User: The target is a putative response regulator receiver protein from Megalodesulfovibrio gigas, possibly just one domain of it.

Target sequence: MTSTILVATSRLPDLAEFLQGLGSSGKALRHVESGAAALAVAADTPPQLIVFDHVLPDGNPLEFAGKLLQINALINAAVMDPRDEEAFHEASEGLGLLGHLPLQPDEADGRALVARLAQVLGE

Starting minibinder: QFKGKITLEQFEYFIKKLGAFGKAQKDENPELYEKIEKAVEELKKDLDKRAKKGKESVSLDDIYEIAKKEVKGDDELLSIFLAFLENLDKNNQ

Backbone model:
């Protein structure tokens, strides 16, 4: 497992503030344009965390989080989703997600996510 | 066999991840799923007991011994638990 955070999104330019927050981790940041590409990276060079954007060209981010568990359950996942915490928790129950992000996460959201990643990893 | 300890928050997250892995196996391997669910149940009981006693951590050896009892005789499942615990042990010594 590599000290890498993978971001799966087709709108990377819209996420500049969030990426600055993720950068506070000191981990390498990688980007892919689809959920299928994220799963391929997970199988080949497993990151510590994959962040799935809400809108992916090839499917539902919660479905990809589920497929990730079959490829490598040690990889942590977070999802961008517009639902409130109660509705999202219900929709994502049983997926063991590290985090839930708003559609337009900012720098503070990125920093909070990497802080939680460090906490669960014991860094 | 493990030297590490984790916090109860890490332990809760570990249980959550293990349960998620088990559910992902349900359709293809219902027997594996059921064994994982029994291990998750016992780990949750241990977490609750430690929390009620005001404990702040759990050793990875204690987690392993609980999981091992529930998966006795299933080498594949035991190796999966070992992979999860080895991943935690690297960073929590």
């Amino acid at each position: 497992m590599t000290s890498t955070i993978l971001v799966a999104t087709s709108r990377l330019p819209d996420l500049a503030e969030f990426l600055q927050g993720l950068g506070s981790s000191g981990k390498a940041l990688r980007h892919v344009e689809s959920g299928a590409a994220a799963l391929a990276v997970a199988a080949d060079t497993p990151p510590q965390l994959i962040v799935f954007d809400h809108v992916l060209p090839d499917g539902n981010p919660l479905e990809f989080a589920g497929k990730l568990l079959q490829i490598n359950a040690l990889i942590n996942a977070a999802v961008m989703d517009p639902r409130d915490e109660e509705a999202f928790h219900e929709a994502s129950e049983g997926l063991g997600l590290l985090g839930h992000l708003p559609l337009q996460p900012d720098e503070a959201d990125g920093r909070a996510l990497v802080a939680r990643l460090a906490q669960v990893l014991g860094e | 066999q493990f030297k590490g300890k984790i916090t109860l928050e890490q332990f809760e997250y570990f249980i959550k991840k293990l349960g998620a892995f088990g559910k992902a196996q349900k359709d293809e391997n219902p027997e594996l799923y059921e064994k994982i669910e029994k291990a998750v149940e016992e780990l949750k009981k241990d977490l609750d007991k430690r929390a009620k006693k005001g404990k702040e951590s759990v050793s990875l050896d204690d987690i392993y011994e609980i999981a091992k009892k529930e998966v006795k005789g299933d080498d594949e499942l035991l190796s999966i638990f070992l992979a999860f615990l080895e991943n935690l042990d690297k960073n929590n010594q």

All structures and binding outcomes here are computed predictions, with no affinity measurements behind them.

The first step is K16→T with K17→E, in the binder's first helix. What happens?

Reply: K16 rests against target G96, and K17 hydrogen-bonds to the backbone of target A73 and I75. The pair is predicted to be severely damaging. No reliable binding pose emerges. Backbone carbonyls suit a positive hydrogen-bond donor like lysine, so glutamate is the likelier culprit, though this step cannot separate the two replacements.

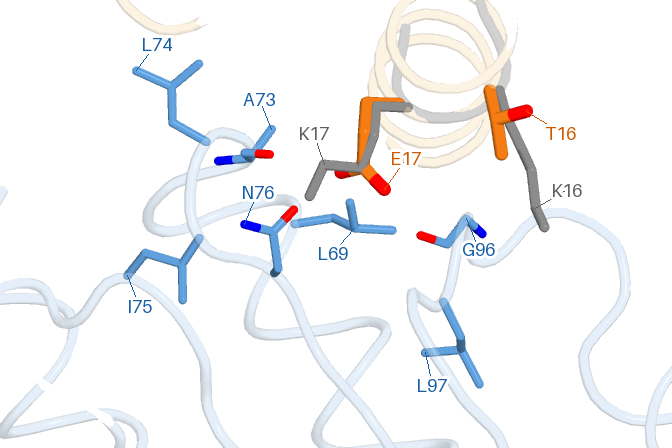
K17→E and K16→T overlaid on the earlier pose near target A73, I75 and G96, with old side chains gray, new ones orange and target residues blue. The close-ups each come from a single predicted structure, whose polar contacts are dashed; the discussion ignores those that don't recur across predictions.

User: What about Q25→M in the first helix and L88→M in the fourth?

Reply: Q25 has no steady target contact, and L88 only grazes target V120. Together the replacements are predicted to be advantageous, and this becomes the working design. M25 packs against target Q70, while M88 makes no lasting contact. Methionine's flexible, nonpolar chain may extend the interface, although a contribution from M88 remains possible.

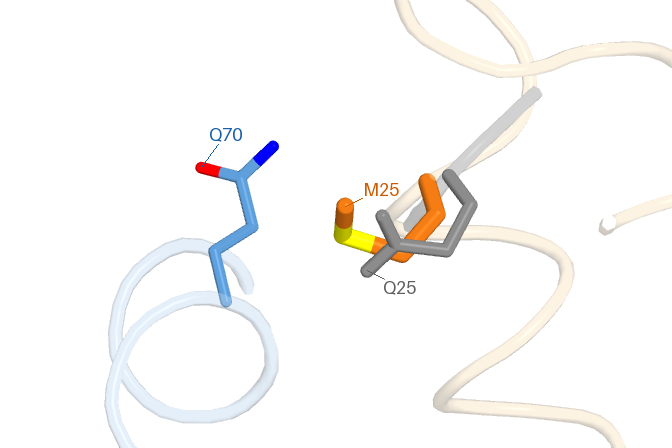
Q25→M beside target Q70.

User: How do K17→M and N87→R fare?

Reply: K17 bonds to the target backbone at A73 and I75, while N87, in the fourth helix, brushes target M1 and L74. The prediction is heavily damaging, with no dependable pose. Methionine has much of lysine's reach but cannot donate those hydrogen bonds, which may explain the loss. The bulky arginine could also interfere.

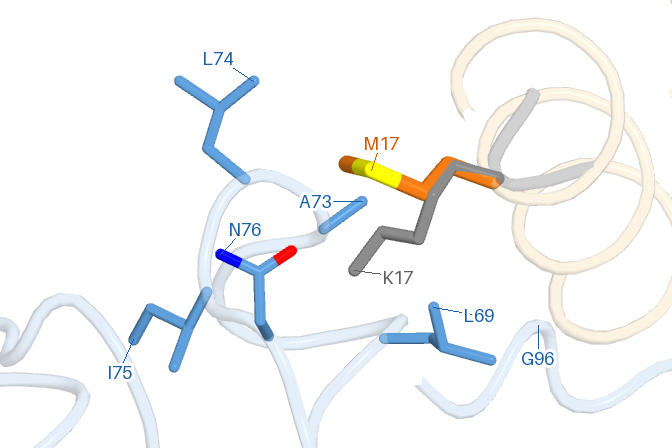
K17→M overlaid on the earlier pose near target A73, I75 and N76.

User: And M25→Y with N87→V?

Reply: M25 lies against target Q70, and N87 lightly touches target M1 and L74. These replacements are predicted to be tolerated, with no clear gain, so the working design stays. Y25 packs on Q70 and bonds to its backbone, while V87 skims L74. Binder K23 also gains packing on target G94, and binder E28 a hydrogen bond to Q70. Position 25 seems to accept either large side chain, but extra contacts need not improve a design.

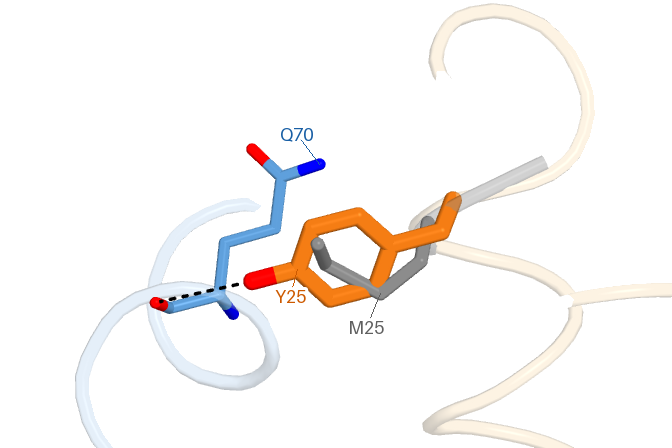
M25→Y beside target Q70.

User: What do K17→T and A20→F do?

Reply: K17 supplies its backbone hydrogen bonds, and A20, about a helical turn along, nestles against target L69 and L95. This combination is predicted to be strongly damaging. The binder adopts a different pose, with F20 packing on target V55 and T17 just reaching it. Threonine is probably too short to replace lysine, and phenylalanine may not fit alanine's space. Either could displace the helix.

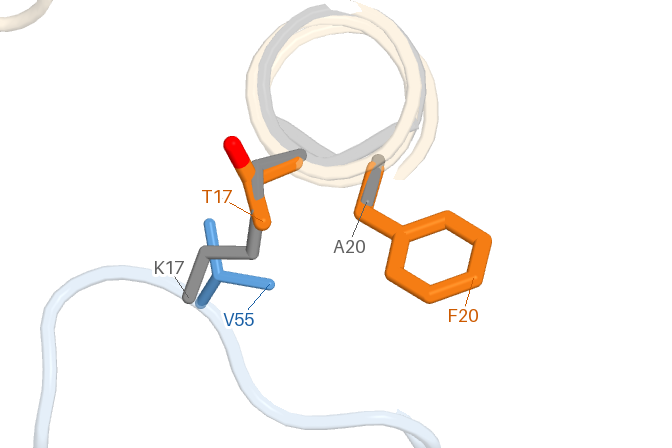
K17→T and A20→F near target V55, with the old binder overlaid on the new pose.

User: Next comes K16→E with N92→L.

Reply: In the working design, K16 only grazes target G96 and L97. N92, in the binder's tail, bonds to the backbone of target L121. The step is predicted to be damaging. E16 still brushes G96, L92 packs on target G122, and binder N91 gains packing on L121. Leucine cannot make asparagine's side-chain hydrogen bond, which may matter, but so may the charge reversal at 16.

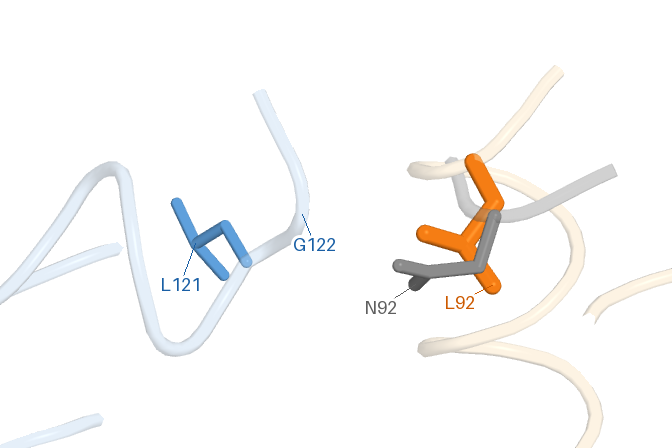
N92→L near target L121 and G122.

User: What if K16→T is paired with V58→I?

Reply: K16 makes light contact with target G96 and L97, and V58, in a binder strand, has no steady target contact. The pair is predicted to be advantageous, and both replacements join the working design. T16 barely reaches G96 and I58 stays off the interface, so contacts do not explain the gain. Since threonine is acceptable here, K17→E looks more responsible for the first step's result.

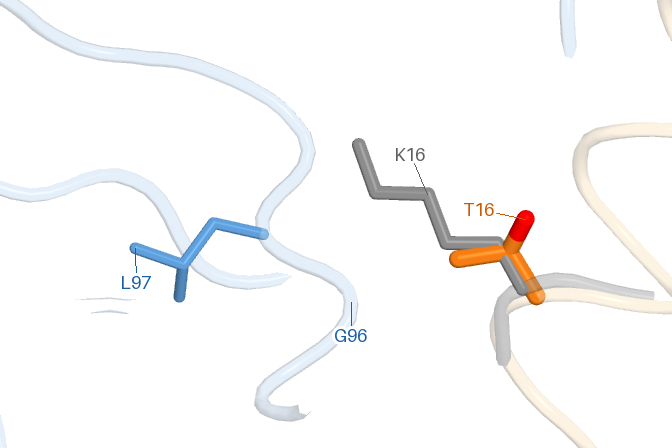
K16→T near target G96 and L97.

User: How about E9→P and N92→H?

Reply: E9, in the first helix, hydrogen-bonds to target Q119, and N92 to the backbone of target L121. Replacing both is predicted to be damaging. P9 merely skims Q119, H92 packs on target G122, and binder Q10 loses its bond to the backbone of target V120. Proline cannot reproduce glutamate's bond and may disturb the helix, though H92 could share the blame.

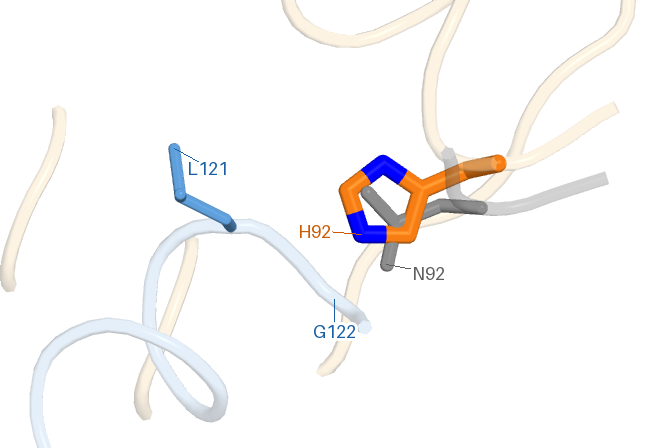
N92→H near target L121 and G122.

User: What follows from S57→T and D74→N?

Reply: Neither binder S57, in a strand, nor binder D74, in a loop, steadily touches the target. The replacements are predicted to be tolerated, leaving the working design as it is. The new residues also stay clear of the target, and such conservative changes probably leave the fold intact.

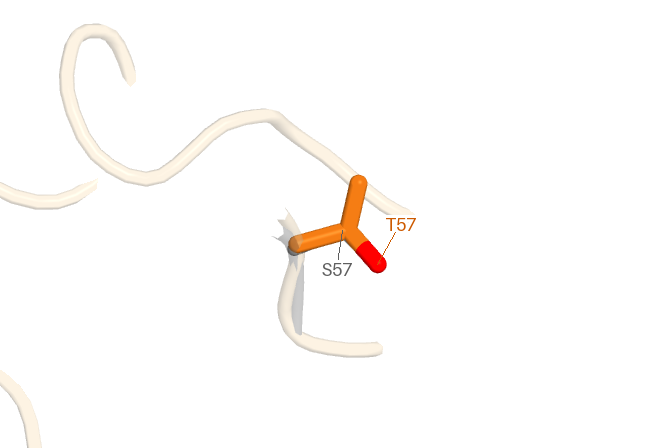
S57→T, with no target residue close enough to show.

User: And L32→A with S59→A?

Reply: L32, in the second helix, and S59, in a strand, both lack steady target contacts. The predicted effect is severely damaging. Neither alanine contacts the target, but binder M25 loses its packing on target Q70, while binder N91 gains a bond to the backbone of target L121. The cause may be indirect: trimming leucine or removing serine's hydroxyl could weaken the fold that positions the binding helix.

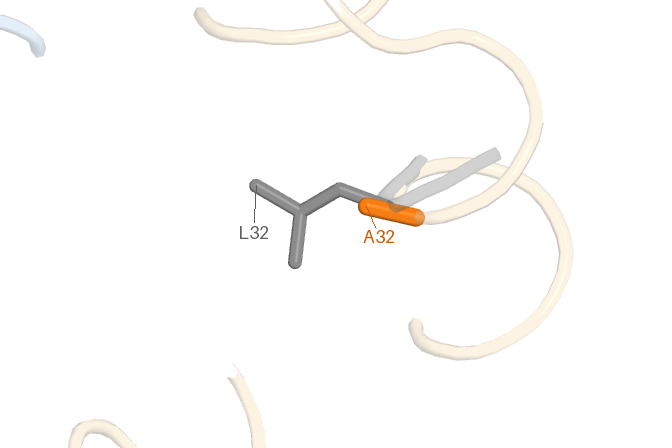
L32→A, with no target residue within drawing range.

User: What about K53→E and K55→A?

Reply: These binder lysines, in the second helix and the following loop, make no lasting target contact. Exchanging them is predicted to be tolerated, and the working design is unchanged. Both new residues remain off the interface. Binder N92 loses its bond to target L121 without evident cost, suggesting that this bond alone is not essential.

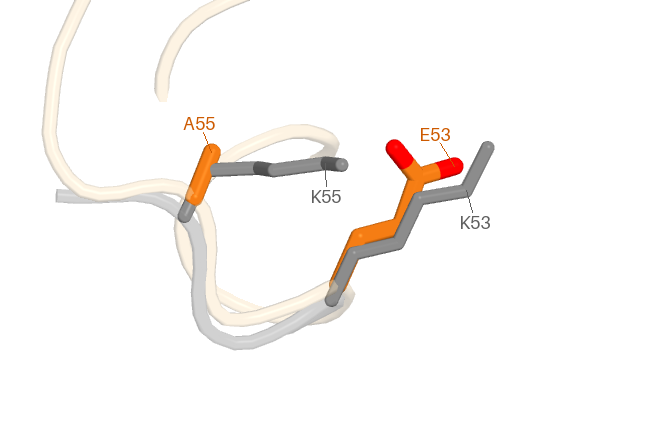
K53→E and K55→A, with no target residue nearby.

User: How does the fourth helix take A83→R and N87→Q?

Reply: A83 grazes target L74, and N87 now has no steady target contact. The pair is predicted to be damaging. R83 still only brushes L74, and Q87 lightly touches target M1, L74 and L121. Binder N91 gains packing on target G122, but binder Q10 loses both its bond and its packing with target V120, and N92 loses its bond to L121. The longer side chains may nudge the binder out of position.

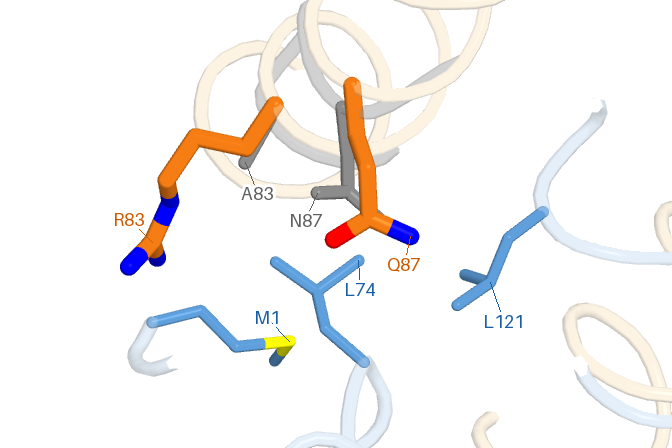
N87→Q and A83→R near target M1, L74 and L121.

User: Now take E9→R with A20→N.

Reply: E9 bonds to target Q119, and A20 sits against target L69 and L95. These replacements are predicted to be highly damaging. No convincing pose is found. Asparagine would put a larger, polar group against two leucines, while arginine reverses the charge at 9. Their separate effects are unknown.

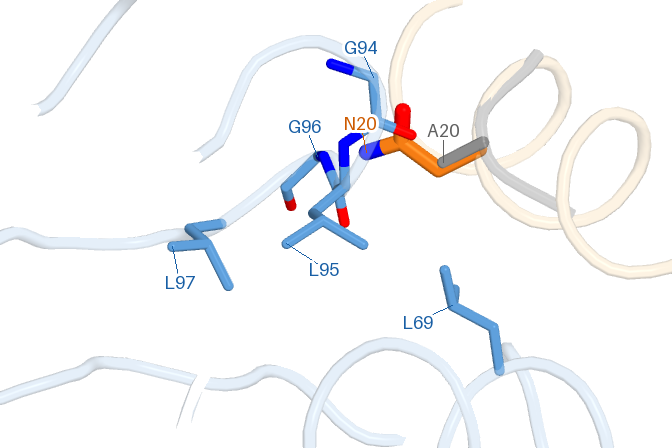
A20→N overlaid on the earlier pose near target L69 and L95.

User: What happens with A20→S and F84→T?

Reply: A20 meets target L69 and L95, while F84, in the fourth helix, packs on target A73 and L74. The outcome is predicted to be very damaging, again without a trustworthy pose. Both replacements bring hydroxyl groups to nonpolar contacts, and threonine also gives up the aromatic ring. Lost hydrophobic packing is a plausible cause, at either position or both.

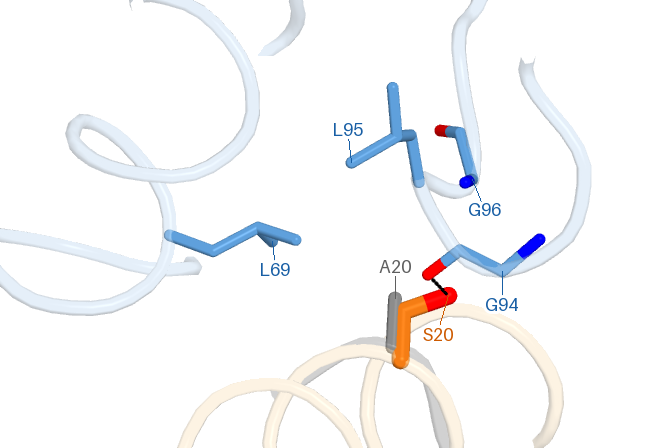
A20→S near target L69 and L95.

User: And Q10→N with Y13→I?

Reply: In the first helix, Q10 packs on target V120 and bonds to its backbone. Y13 bonds to target N76 and packs against N76, L98 and V120. Changing both is predicted to be severely damaging. The complex has no reliable pose. Asparagine may fall short of glutamine's reach, and isoleucine lacks tyrosine's ring and hydroxyl, so several neighboring contacts could fail together.

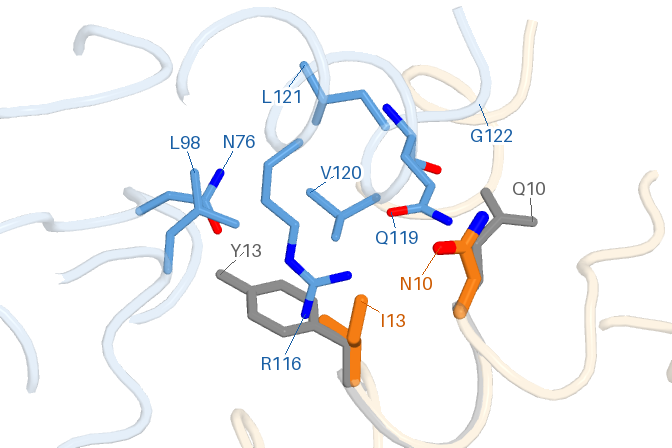
Y13→I and Q10→N overlaid on the earlier pose near target N76, L98 and V120.

User: What about K17→R with E28→L?

Reply: K17 bonds to the backbone of target A73 and I75, and E28, further along the first helix, bonds to target Q70. The step is predicted to be tolerated, but brings no clear gain and is not carried forward. R17 keeps both backbone bonds and adds one to target G96, while L28 only grazes Q70. Unlike glutamate, methionine and threonine, arginine is a long, positive donor, which is probably what this site needs.

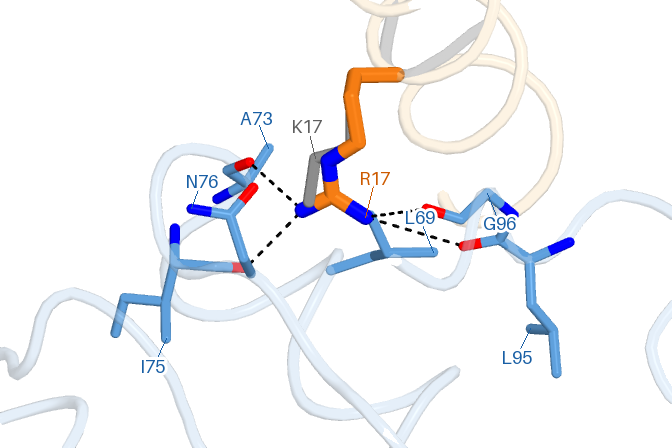
K17→R near target A73, I75 and G96.

User: Which design comes out best, and what does this target want?

Reply: The best carries Q25→M, L88→M, K16→T and V58→I. It is predicted to bind better than the start, with a confidently modelled interface.

Final sequence: QFKGKITLEQFEYFITKLGAFGKAMKDENPELYEKIEKAVEELKKDLDKRAKKGKESISLDDIYEIAKKEVKGDDELLSIFLAFLENMDKNNQ

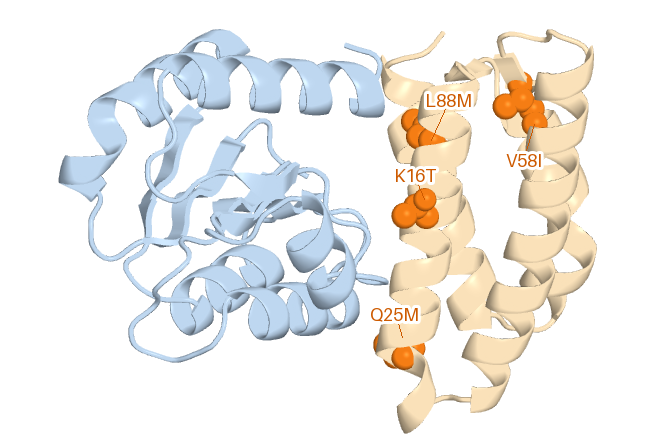
The final complex, with the target pale blue, the binder pale orange and side chains that differ from the start as orange spheres.

The predictions favor an interface carried mainly by the binder's first helix. Position 17 suits lysine or arginine, donating hydrogen bonds to the backbone of target A73 and I75. Position 20 appears to need a small, nonpolar alanine against target L69 and L95. Binder Q10 and Y13 combine hydrogen bonding with packing around target N76, L98 and V120, while E9 bonds to target Q119. Binder F21 and F84 cover target A73, with F84 also on L74. Around target Q70, binder A24 forms a backbone hydrogen bond, and position 25 accepts methionine or tyrosine. The bonds from binder E28 and N92 seem less critical, although both steps replacing N92 fare worse.

Because replacements come in pairs, individual blame is uncertain. Still, the predictions argue against removing the long, positive side chain at 17, adding bulk or polarity at 20, shrinking Q10, Y13 or F84, enlarging 83 and 87 together, and stripping L32 and S59, which may support the interface from a distance.